Scientist: The target is a DUF1311 domain-containing protein from Pseudomonadaceae: MKHTITVLALTLLALPAFADNYATCLLEKMPELQNEPAAYAAAQVCVTKYPDRMNAIVQGSGRSFWSYESGAECALEKSASTQSRTAAYQIRVACNRLYDKPRDLIDEFMPVSVEQSER

The starting antibody Fv is: VH: EVQLQQSGAEVVRSGASVKLSCTASGFTITDFDIHWVKQRPEKGLEWIGWIQIGVLTNYVPKFQGKATMTADTSSNTAYLQLSSLTSEDTAVYYCNAGSDKFEQLFSYWGQGTLVTVSA VL: DIVMTQSQKFMSTSVGDRVSITCKASQNVRNRLAWYQQKPGQSPKLMIYSATTRYTGVPDRFTGSGSGTDFTLTISNMQSEDLADYFCQQHRLMKKTFGAGTKLELK

Where is the site?

Colleague: It spans a loop from S61 to E69, helical residues E73, L76, E77 and Y99, and nearby D20, N21 and T24. Target residues go unprefixed, while H: and L: mark the antibody's heavy and light chains, each numbered sequentially. Every structure and binding effect here is predicted from computer models, not measured.

Scientist: The first step is L:L93W in CDR-L3. The start, our initial reference, has no reliable pose to show what the leucine touches. Is the variant predicted to bind worse?

Colleague: No, better, and it becomes the reference. The tryptophan lies against Y68, E73, L76 and E77, where its broad ring probably covers enough surface to anchor the antibody.

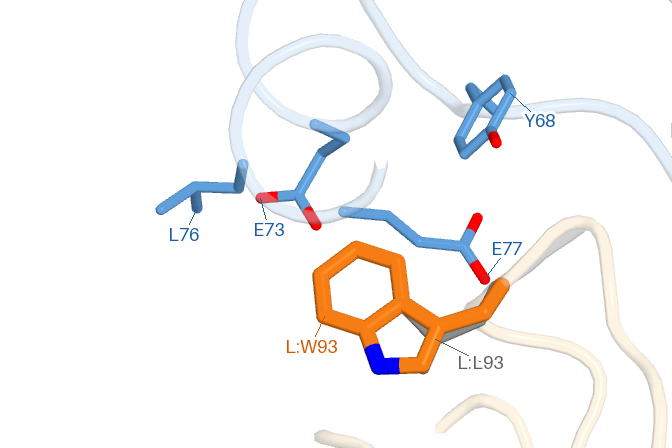
L:L93W beside Y68, E73, L76 and E77, with the old side chain gray, the new one orange and target residues blue. In every panel, a dashed line is a polar contact in that particular model; the text follows the consensus of the predictions, so the two can differ.

Scientist: H:G98L and H:F106V come together in CDR-H3, where neither original residue holds a steady contact. Should this count as a predicted gain?

Colleague: Yes, it gains, and both swaps enter the reference. H:L98 packs against F65 and W66, while H:V106 makes no lasting contact. This step alone cannot separate their effects.

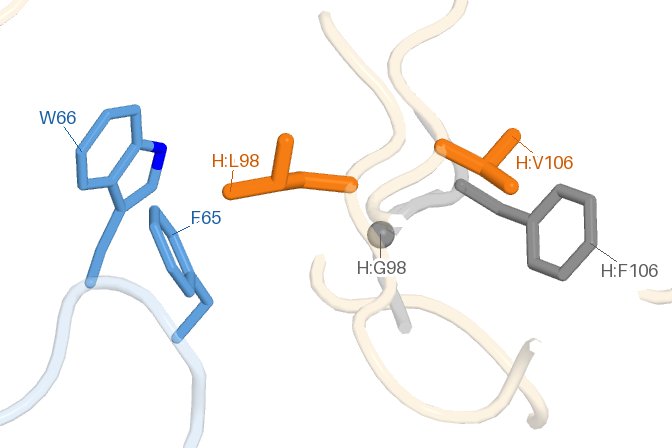
H:G98L and H:F106V, shown with F65 and W66.

Scientist: In CDR-L2, L:S50 only grazes F65. Is L:S50T expected to bind better, worse or the same?

Colleague: About the same, so serine stays. Threonine also just brushes F65, and its extra methyl apparently adds little.

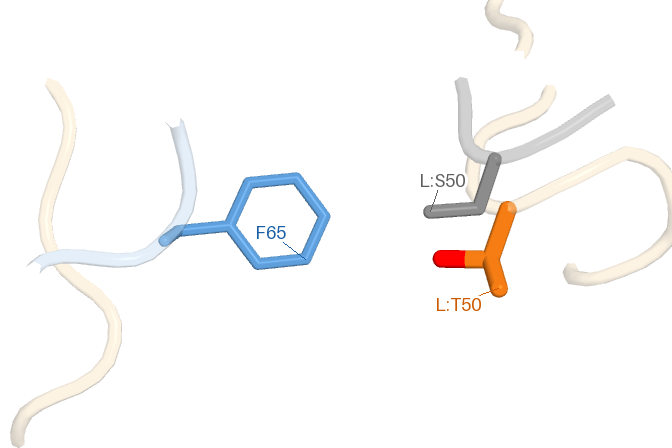
L:S50T near F65.

Scientist: H:L98G removes the leucine resting on F65 and W66. How does its predicted binding stack up against the reference?

Colleague: Roughly level, so leucine remains. Glycine hardly reaches W66, though H:D100 now meets S64 and may compensate. This variant keeps H:F106V, suggesting that swap drives the earlier gain, perhaps by reshaping the loop.

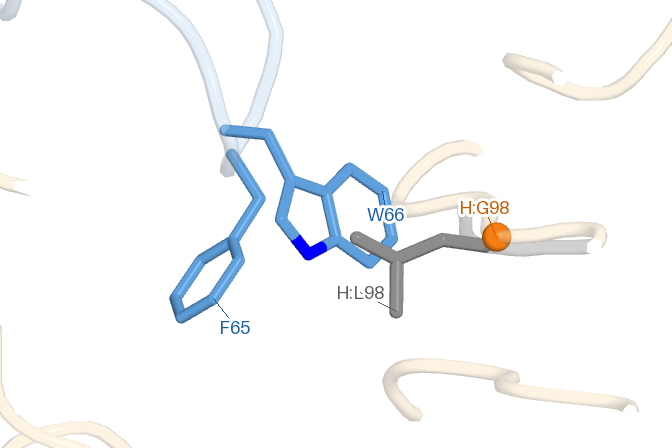
H:L98G, shown with F65 and W66.

Scientist: H:V55 in CDR-H2 sits against S61. Is H:V55F likely to hurt the interaction?

Colleague: Yes, it likely does. The new residue forms a backbone-to-backbone hydrogen bond with A19, and H:I51 meets F18, but H:Q52 loses its bond to the S61 backbone and its packing on G62. The ring may be too bulky to leave that arrangement intact.

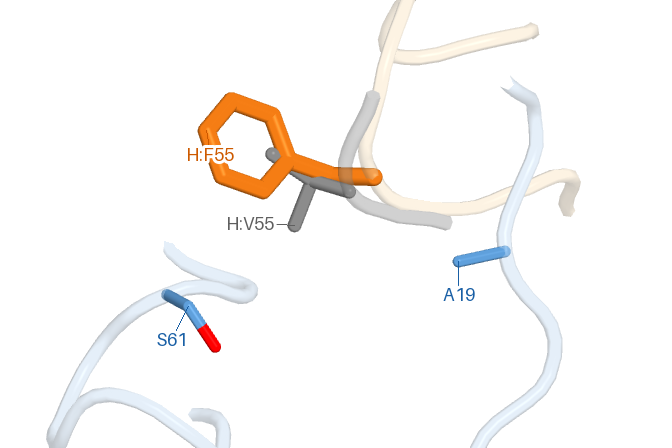
H:V55F with A19 and S61.

Scientist: Next door, H:L56 touches the target's T24 and L98. Is H:L56Y modelled as worse than the reference?

Colleague: Yes, worse. Tyrosine contacts T24 and G62 and hydrogen-bonds to Y99, while H:W50 reaches S64. But the contact with target L98 goes, and H:Q52 again leaves G62. Leucine's shape seems to matter more than an added bond.

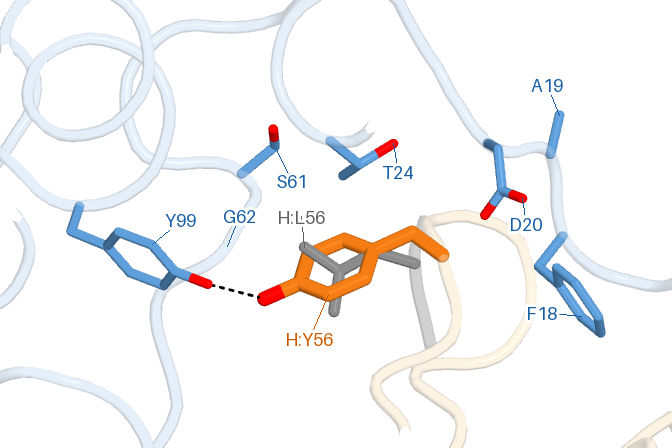
H:L56Y among target residues including T24, G62 and Y99.

Scientist: L:R30 in CDR-L1 forms salt bridges with E69 and E73. Is L:R30K a predicted gain?

Colleague: No, it's neutral, and arginine stays. Lysine keeps both bridges, so either positive side chain seems to serve.

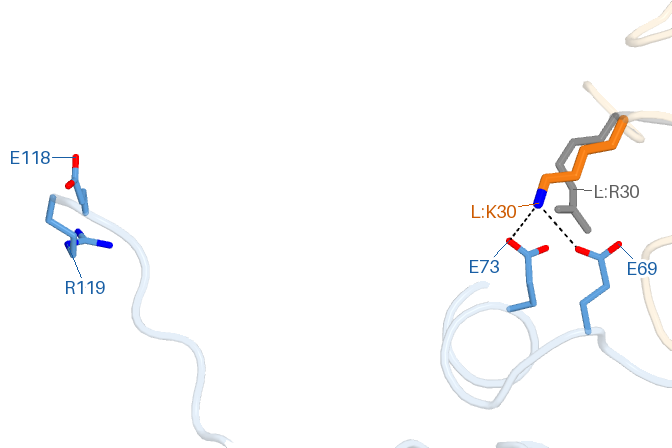
L:R30K with target residues including E69 and E73.

Scientist: H:D33 in CDR-H1 hydrogen-bonds to S64. Does H:D33M come out better, worse or the same?

Colleague: Far worse in the prediction, with no dependable pose left. Methionine is longer and largely nonpolar, so it probably cannot replace aspartate as a partner for that hydroxyl.

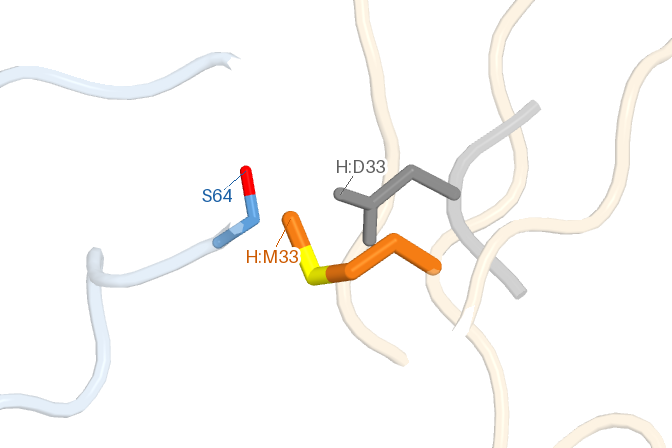
H:D33M beside S64.

Scientist: L:K95 in CDR-L3 makes only glancing contact with E77. How does L:K95T compare on computed binding?

Colleague: Roughly level, so lysine is retained. Threonine has no stable contact, but there seems to be little to lose in this pose.

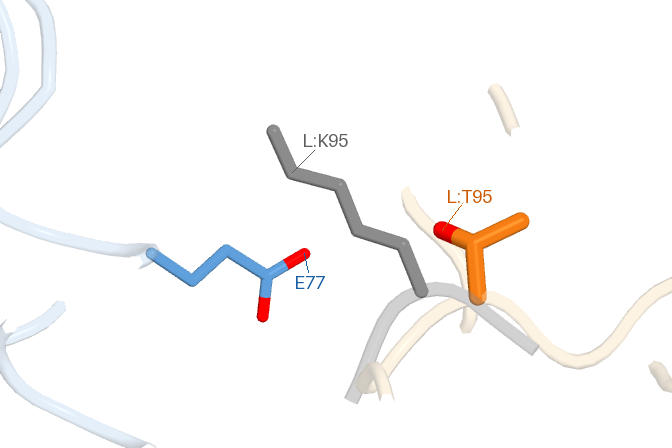
L:K95T near E77.

Scientist: L:R92V and L:K96R share a step in CDR-L3. L:R92 forms a salt bridge with E73, while L:K96 packs against W66 and bonds to its backbone. Is the pair likely to hurt?

Colleague: Yes, it likely hurts. L:R96 preserves lysine's contacts, but L:V92 holds none. The pose shifts, parting H:W50 from W66 and L:W93 from E77, while H:D100 meets S64. The lost bridge is a plausible cause, though neither swap is tested alone.

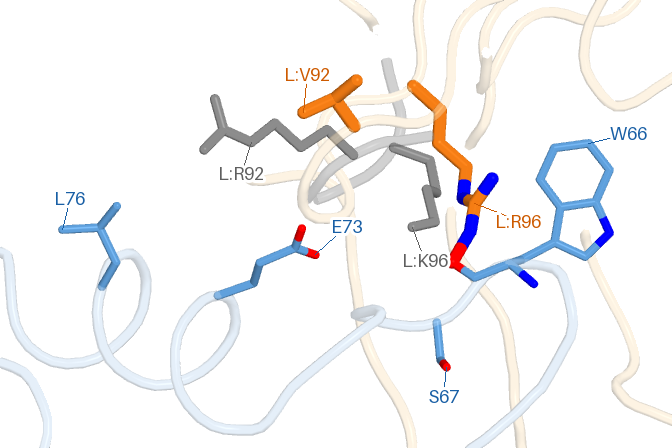
L:R92V and L:K96R with W66, S67, E73 and L76.

Scientist: Now H:L56V with L:W93F. In the reference, the leucine contacts target T24 and L98, and the tryptophan Y68, L76 and E77. Is predicted binding worse?

Colleague: Yes, worse. Valine keeps only T24, and phenylalanine makes no steady contact. H:W50 also leaves W66, and L:R32 loses its bond to the S67 backbone. Both smaller side chains may fall short, but their shares of the loss are unclear.

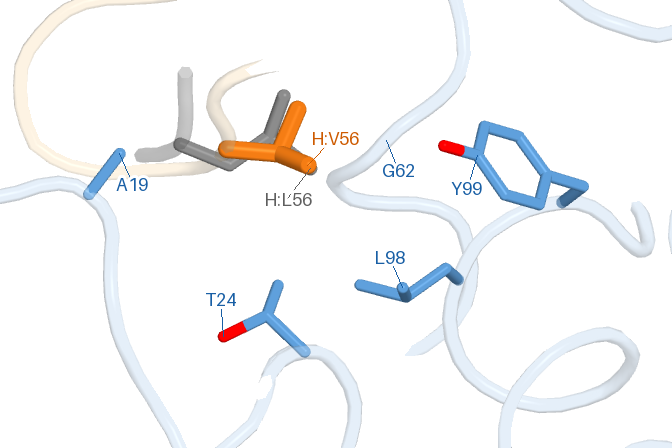
H:L56V with target residues including T24 and L98.

Scientist: H:D33R replaces the aspartate bonded to S64. Should we expect a gain?

Colleague: No, a large predicted loss, and the pose becomes uncertain. Together with methionine, arginine suggests this spot needs a short hydrogen-bond acceptor.

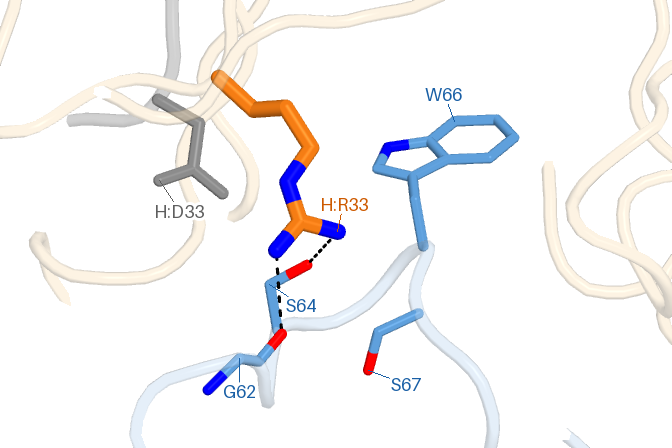
H:D33R with G62, S64, W66 and S67.

Scientist: L:K96P replaces the lysine that lies against W66 and bonds to its backbone. Is predicted binding better, worse or the same?

Colleague: Far better, making it the reference. Proline gives up the bond but still packs against W66. H:Q52 gains hydrogen bonds to S64 and the G62 backbone, and the H:V55 backbone gains one to N21. Packing is lost between H:W50 and S67, H:Q52 and G62, and L:H91 and F65. The compact, rigid ring may steady CDR-L3 and let the target loop settle against the heavy chain.

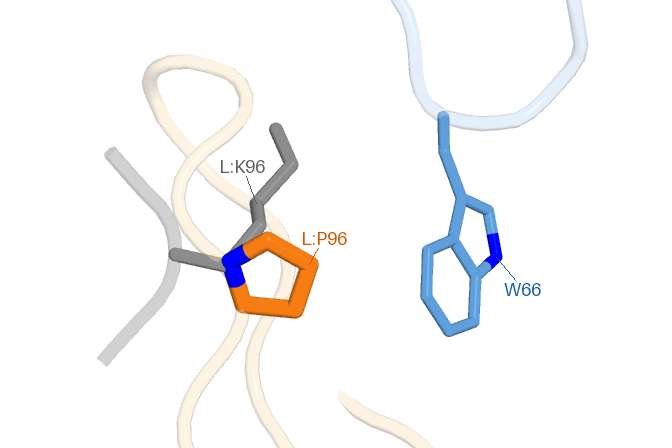
L:K96P beside W66.

Scientist: L:R32 in CDR-L1 bonds to the backbones of F65, W66 and S67, packs against W66 and E69, and forms a salt bridge with E69. How does L:R32Y stack up?

Colleague: Roughly level in the prediction, so arginine stays. Tyrosine touches and hydrogen-bonds to E69, and L:H91 gains a bond to the W66 backbone. That may compensate, though the contacts don't fully explain the tie.

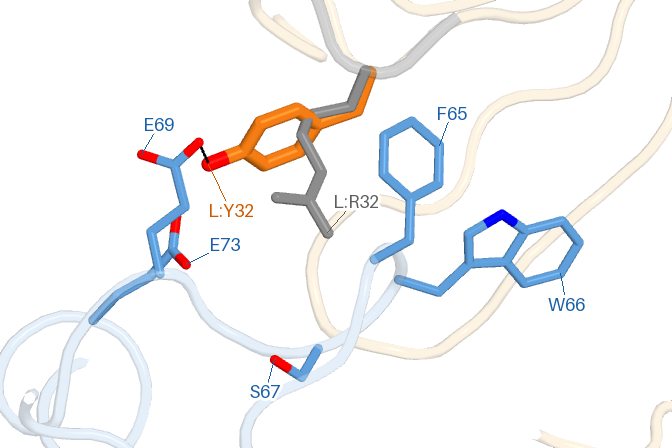
L:R32Y with F65, W66, S67, E69 and E73.

Scientist: Which design is best overall?

Colleague: The one carrying L:L93W, H:G98L, H:F106V and L:K96P, with a confidently modelled interface and far better predicted binding than the start: VH: EVQLQQSGAEVVRSGASVKLSCTASGFTITDFDIHWVKQRPEKGLEWIGWIQIGVLTNYVPKFQGKATMTADTSSNTAYLQLSSLTSEDTAVYYCNALSDKFEQLVSYWGQGTLVTVSA VL: DIVMTQSQKFMSTSVGDRVSITCKASQNVRNRLAWYQQKPGQSPKLMIYSATTRYTGVPDRFTGSGSGTDFTLTISNMQSEDLADYFCQQHRWMKPTFGAGTKLELK

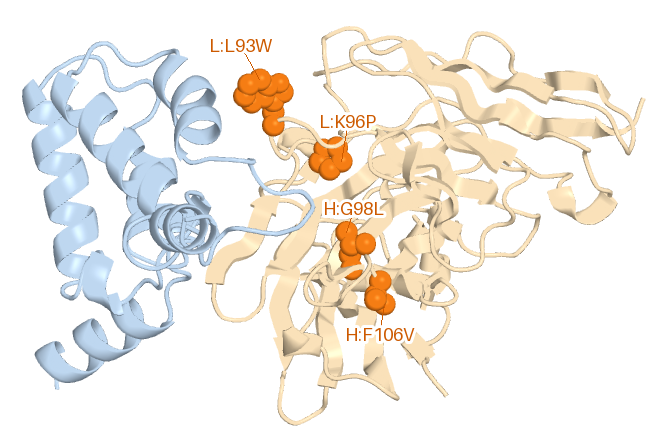
The final complex, with the target pale blue, the binder pale orange and side chains changed from the start as orange spheres.

Scientist: What does this target want from a binder?

Colleague: The predictions favor enclosing W66 with residues such as H:H35, H:W47, H:W50 and a compact proline at L:96, and laying a tryptophan at L:93 across E73, L76 and E77. S64 prefers short, polar H:D33, supported by H:Q52. Positive side chains at L:30 and probably L:92 suit the acidic E69 and E73 patch. H:V55 and H:L56 fit as medium aliphatic residues, and H:V106 appears to help indirectly.

The swaps tried at L:32, L:50, L:95 and H:98 make little predicted difference. The models argue against long side chains at H:33, aromatics at H:55 or H:56, and shrinking H:56 and L:93 together.